User: How can an antibody grip a largely helical surface where charged side chains, comfortable in water, mingle with aromatic and aliphatic ones? The target is the J domain of the Schizosaccharomyces pombe pre-mRNA-splicing factor cwf23.

Target: DYYELLGINEDAQDQEIHRAWRKTSLKYHPDKNPNDPKAAEKFHMLQLAYNALIDVQLRKAYDSER

Starting Fv: VH: QVQLQESGPGLVKPSQTLSLTCSFSGFSLSSDDEEVGWIRQPSGKGLEWLAHISVGDYTLYNPSLKSRLTISKDTSKNQVSLKITSVTAADTAVYFCAHSDLKIQATDYWGQGTLVTVSS VL: DIQMTQSTSSLSASVGDRVTITCRASQSVSRFLNWYQQKPGKAVKLLIYYTSNLHSGVPSRFSGSGSGTDYTLTISSLQQEDFATYFCQQVPRPPATFGQGTKLEIK

Backbone model:
Amino acid sequence: DYYELLGINEDAQDQEIHRAWRKTSLKYHPDKNPNDPKAAEKFHMLQLAYNALIDVQLRKAYDSER
Amino acid sequence: QVQLQESGPGLVKPSQTLSLTCSFSGFSLSSDDEEVGWIRQPSGKGLEWLAHISVGDYTLYNPSLKSRLTISKDTSKNQVSLKITSVTAADTAVYFCAHSDLKIQATDYWGQGTLVTVSS
Amino acid sequence: DIQMTQSTSSLSASVGDRVTITCRASQSVSRFLNWYQQKPGKAVKLLIYYTSNLHSGVPSRFSGSGSGTDYTLTISSLQQEDFATYFCQQVPRPPATFGQGTKLEIK
């Protein structure tokens, strides 16, 4: 669940989504975690969650299929 | 009152390492909503973000320059430093340090900048 | 990287004019678009964050709008102190990138 990955409520607004993604993704950023496949996987999943929730149309599609 | 002040060498010879220090006051870089970073502006050109550092020692670098950059902080002195290795004339610019607030997702306070010239 | 384009590098205008400065992103930045003001020898000032929110102390003659890839900064009645260079910045897609600037000059 993308909301759980980012640690935000299902009614979060765009600015909260971006803020949460920025904080969570920096922990796993490749610059801090070189050659760490678990960190790379987490970073990728956080990017997927962010991309799906920050775009109005993609978010509507995601929410309808949950 | 948030203030940031850049300090640098003014003149650096090619191939040397450029070292910059940002001293700040009015905040302590103690919240995970705060970042301090470096932006540069070559004469007559646009702004180029270089790096930033946060309270958790999380750093992010401009990928095009990453191999030459190191950002660090000394929170006991309210300082953030940047090193750029192997400088060339292309590194001649005004260098700004700046505070960013993640709650508004913007760089809300900037220093006045310090000029660094790379010349033999 | 997201390219930020300010198609106009220089504008001439008179005090009292309404001025619009544009910024286009190479892909959507989902309204995470900031505007900054730069004057020679002075610290850069944040004017507007998240497309349309005025930063503290910014006069109400400044406003921003836009969505997707296209954003504007408007100065409704230009004042003498507004002659400066204006930069847009996208935030949501690291690295944060700036437009190349639009210089606003006295006509």

Expert: It has to repay the cost of displacing that water with matching charge and shape. All structures and outcomes here are predicted, not measured. Numbering runs sequentially along each chain, not by an antibody scheme, and each mutant is built on and compared with the running best.

User: What does heavy K103->Q, in CDR-H3, do?

Expert: Predicted binding is about the same, so the start remains the running best. Neither version docks convincingly, leaving no contacts to interpret.

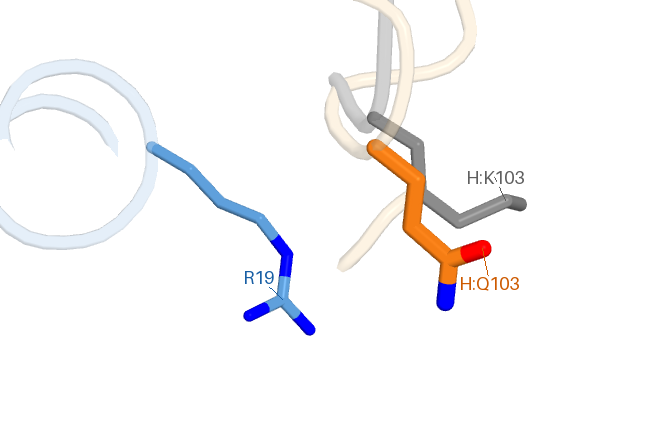
Heavy K103->Q near target R19, with the old side chain gray, the new one orange and target residues blue. Each close-up shows one of several predicted models, with close polar atoms joined by dashes; the description keeps to bonds found in a majority of the models.

User: And light F32->W, in CDR-L1?

Expert: It underperforms in silico. The antibody's placement is uncertain with either ring, so the cause is unclear.

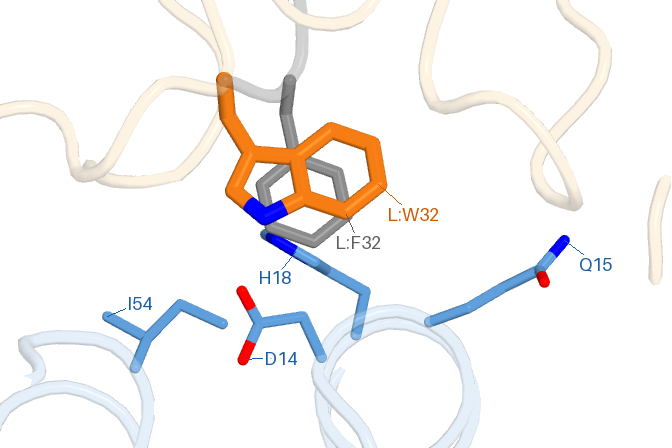
Light F32->W with target D14, Q15, H18 and I54.

User: What about light Y50->R, in CDR-L2?

Expert: Predicted affinity is lower. Trading the aromatic ring for a positive charge still yields no reliable complex to inspect.

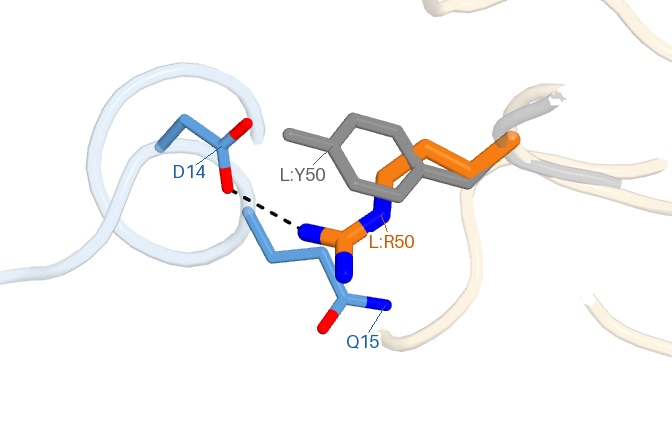
Light Y50->R beside target D14 and Q15.

User: How does heavy K103->D fare?

Expert: It comes out behind in the prediction. Reversing the charge, like removing it, leaves the docking unresolved, and lysine stays.

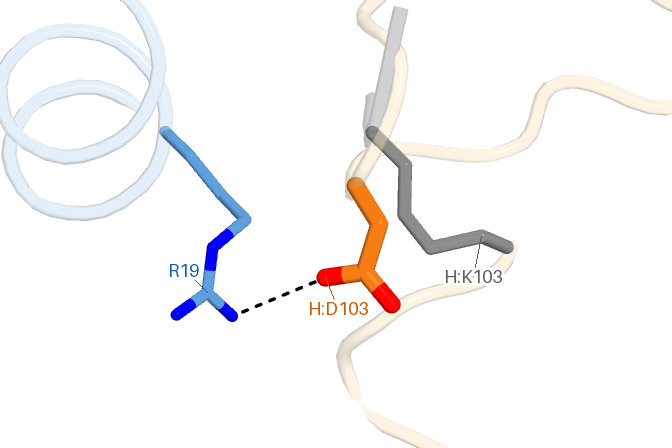
Heavy K103->D near target R19.

User: And light S30->Y, in CDR-L1?

Expert: Predicted binding is stronger, and this becomes the running best. Where the serine version has no dependable placement, tyrosine rests against target I54 and D55. Its broad ring probably covers nonpolar surface that serine cannot, helping to anchor the antibody.

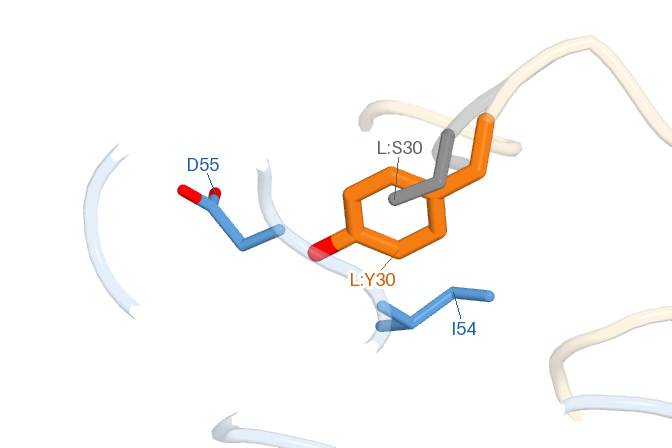
Light S30->Y with target I54 and D55.

User: What happens with heavy Q105->L, in CDR-H3?

Expert: It is predicted to impair binding severely. Glutamine lies against target H18 and hydrogen-bonds to it; with leucine, the complex is no longer well defined. The histidine seems to need a polar partner.

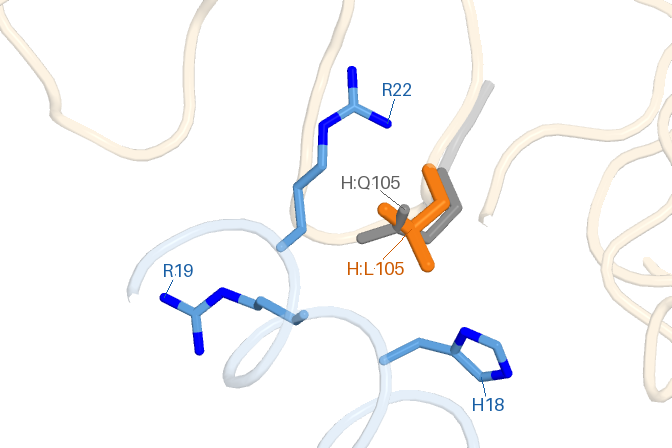
Heavy Q105->L near target H18, R19 and R22.

User: And heavy Q105->S?

Expert: This mutant outperforms the running best in silico and replaces it. Serine gives up glutamine's packing but keeps the hydrogen bond to target H18, while the light P92 backbone gains one to target Y50. A smaller polar group may let neighboring loops settle better.

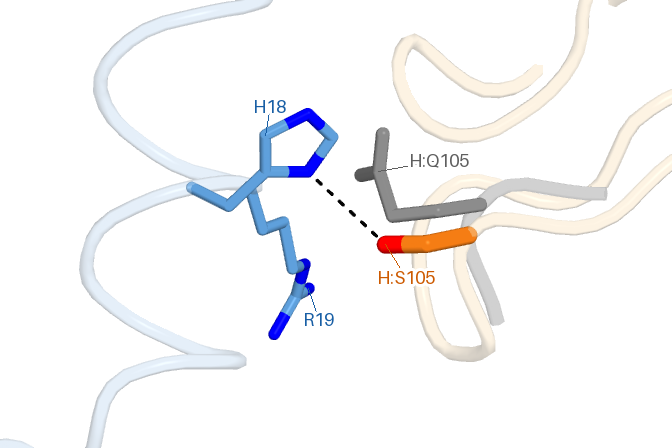
Heavy Q105->S beside target H18 and R19.

User: What about light R93->Y, in CDR-L3?

Expert: Predicted binding is weaker, so arginine stays. Neither side chain touches the target consistently here, and the contacts offer no explanation.

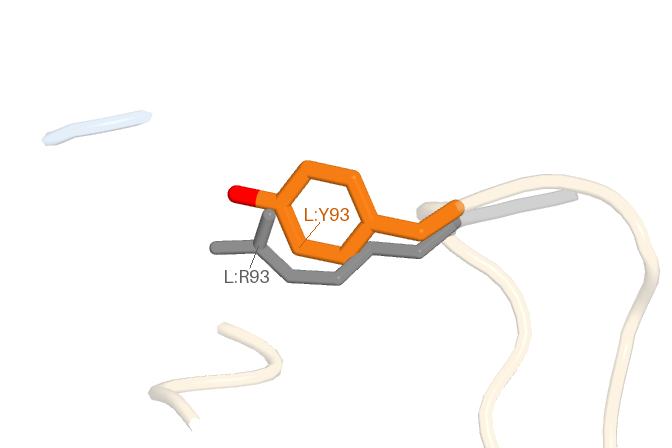
Light R93->Y, with no target residue near enough to draw.

User: How does heavy D33->S, in CDR-H1, do?

Expert: It falls far behind in the prediction. Aspartate forms salt bridges with target R19 and K23, whereas the serine mutant has no trustworthy docking. A neutral hydroxyl apparently cannot replace a negative charge at this basic patch.

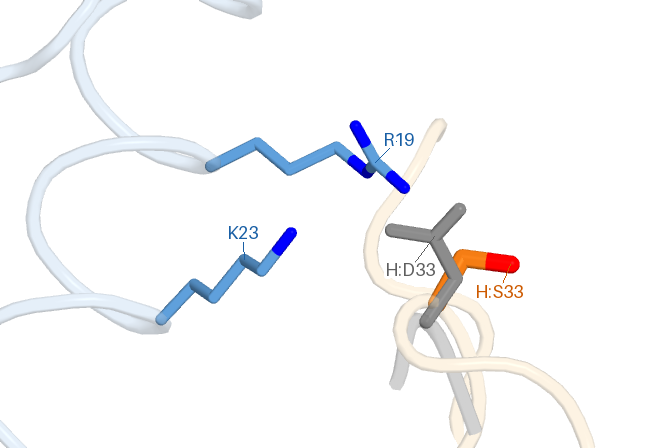
Heavy D33->S with target R19 and K23.

User: And light P94->L, in CDR-L3?

Expert: Predicted affinity is essentially unchanged, and proline stays. Both residues sit against target W21. Hydrogen bonds appear between the light V91 backbone and target H18, and between light R93 and target N51, without a net benefit.

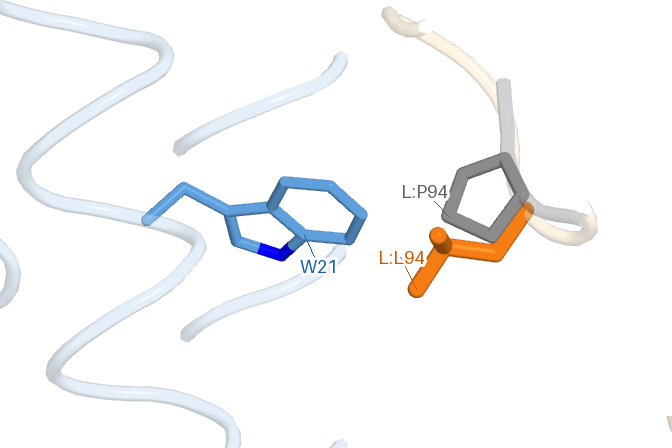
Light P94->L beside target W21.

User: What does heavy Y58->G, in CDR-H2, do?

Expert: It comes out about level in the prediction and is not adopted. Tyrosine leans on target L26 and K27; glycine only grazes target L26 and K32, and the heavy D57 backbone loses its hydrogen bond to target K32. These contacts seem to contribute little overall.

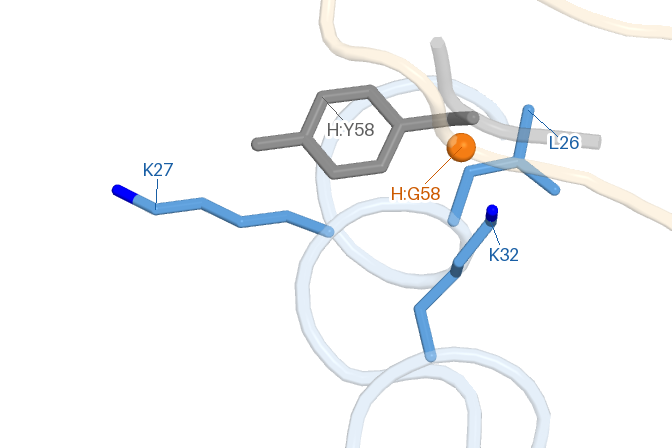
Heavy Y58->G near target L26, K27 and K32.

User: What about light F32->D?

Expert: Predicted binding is much weaker. Phenylalanine nestles among target D14, Q15, H18 and I54, and with aspartate the docking becomes uncertain. Losing the ring and placing an acid near target D14 could both hurt. Tryptophan's earlier setback, though on a poorly docked design, suggests size matters too.

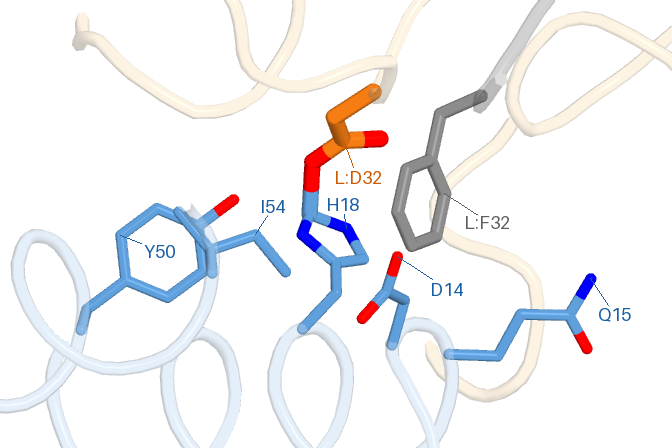
Light F32->D with target D14, Q15, H18, Y50 and I54.

User: And heavy D33->E?

Expert: This one underperforms in silico. Glutamate keeps the salt bridges to target R19 and K23 and adds packing against the latter, so the contacts alone do not explain it. Perhaps the longer, more flexible side chain costs more to hold in place.

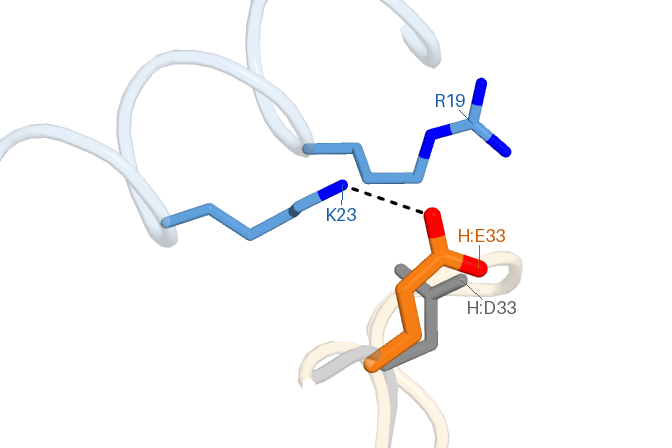
Heavy D33->E beside target R19 and K23.

User: How does heavy L102->D, in CDR-H3, fare?

Expert: Predicted affinity is far lower. Leucine lies against target R22 and K23; aspartate keeps contact with R22 and forms a salt bridge there, but loses K23. Hydrogen bonds also vanish between heavy H52 and target R22, heavy S105 and target H18, and the light P92 backbone and target Y50. Arginine and lysine have long hydrocarbon stems, and covering them probably matters more here than pairing another charge.

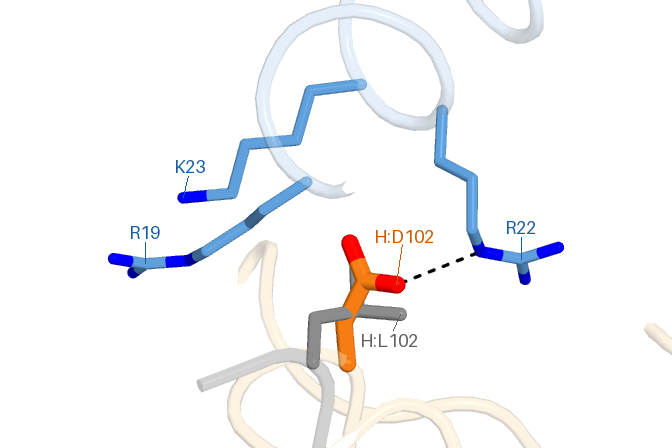
Heavy L102->D with target R19, R22 and K23.

User: What happens with light Y30->N?

Expert: The mutation is predicted to impair binding. Tyrosine's packing against target I54 and D55 gives way to glancing contact with those residues and target D14. Asparagine is likely too small and polar to substitute.

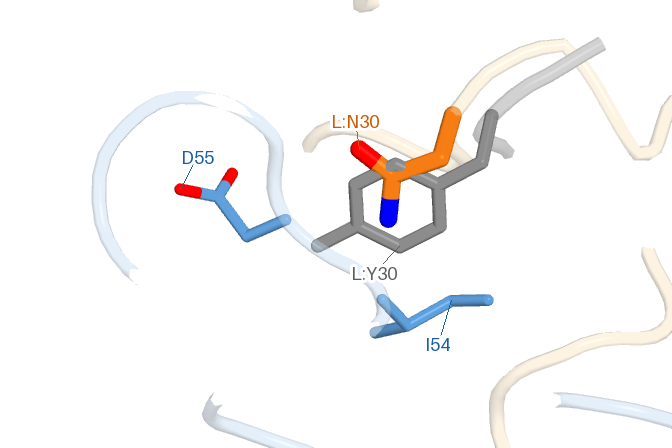
Light Y30->N near target I54 and D55.

User: And light Y30->S?

Expert: It comes out far behind in the prediction, so tyrosine stays. The original serine merely brushes target D14 and I54, supporting the idea that the ring's coverage of target I54 and D55 matters.

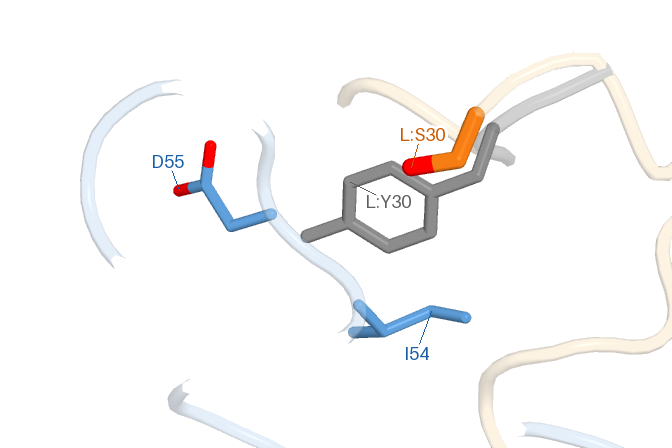
Light Y30->S near target I54 and D55.

User: What about light P92->A, in CDR-L3?

Expert: Predicted binding is much stronger, making this the running best. The backbone hydrogen bond to target Y50 persists. The light V91 backbone gains one to target H18, and light R93 now lies against target Y50 and hydrogen-bonds to target N51, while light Y50 loses its hydrogen bond to target D14. Removing proline's constraint may let the loop fit better. The same new hydrogen bonds bring no net gain with light P94->L, so they are probably not the whole explanation.

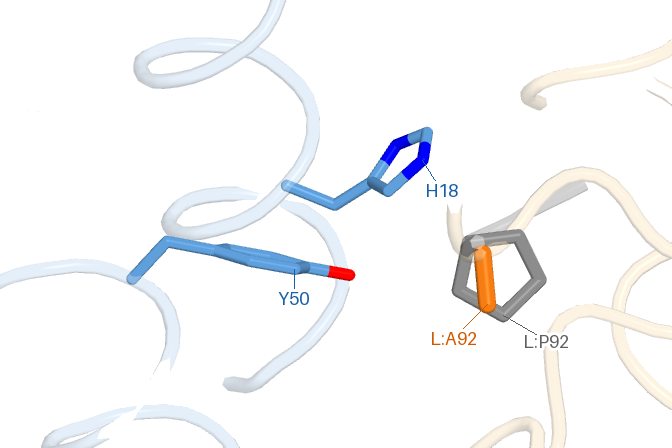
Light P92->A with target H18 and Y50.

User: Which design is best overall?

Expert: The one carrying heavy Q105->S and light S30->Y/P92->A. Its predicted binding is far stronger than the start's, and its interface is modelled with confidence.

Final Fv: VH: QVQLQESGPGLVKPSQTLSLTCSFSGFSLSSDDEEVGWIRQPSGKGLEWLAHISVGDYTLYNPSLKSRLTISKDTSKNQVSLKITSVTAADTAVYFCAHSDLKISATDYWGQGTLVTVSS VL: DIQMTQSTSSLSASVGDRVTITCRASQSVYRFLNWYQQKPGKAVKLLIYYTSNLHSGVPSRFSGSGSGTDYTLTISSLQQEDFATYFCQQVARPPATFGQGTKLEIK

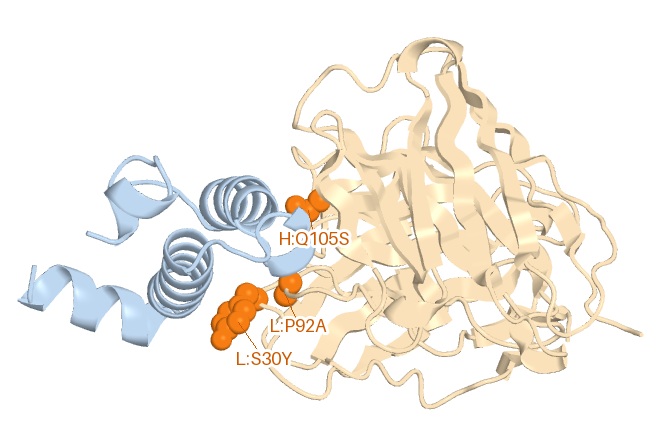
The final complex, with the target pale blue, the binder pale orange and side chains that differ from the start as orange spheres.

User: What does this target want from a binder?

Expert: At the basic patch of target R19, R22 and K23, the predictions favor a short acid at heavy D33 alongside a nonpolar side chain at heavy L102. Heavy D32 and E35 add modelled salt bridges there, though no mutant tests them. Around target H18 and I54, the preference is for aromatic rings at light Y30 and F32 and a small hydrogen-bonding group at heavy S105. Near target Y50, alanine is favored over proline at light position 92, where the contact runs through the backbone. Heavy Y58 and light P94 each tolerate the one replacement tried.

The predictions argue against shrinking the CDR-L1 rings, neutralizing or lengthening heavy D33, and making heavy position 105 nonpolar. They also disfavor an acid at heavy position 102, where a new salt bridge does not make up for the lost packing and hydrogen bonds.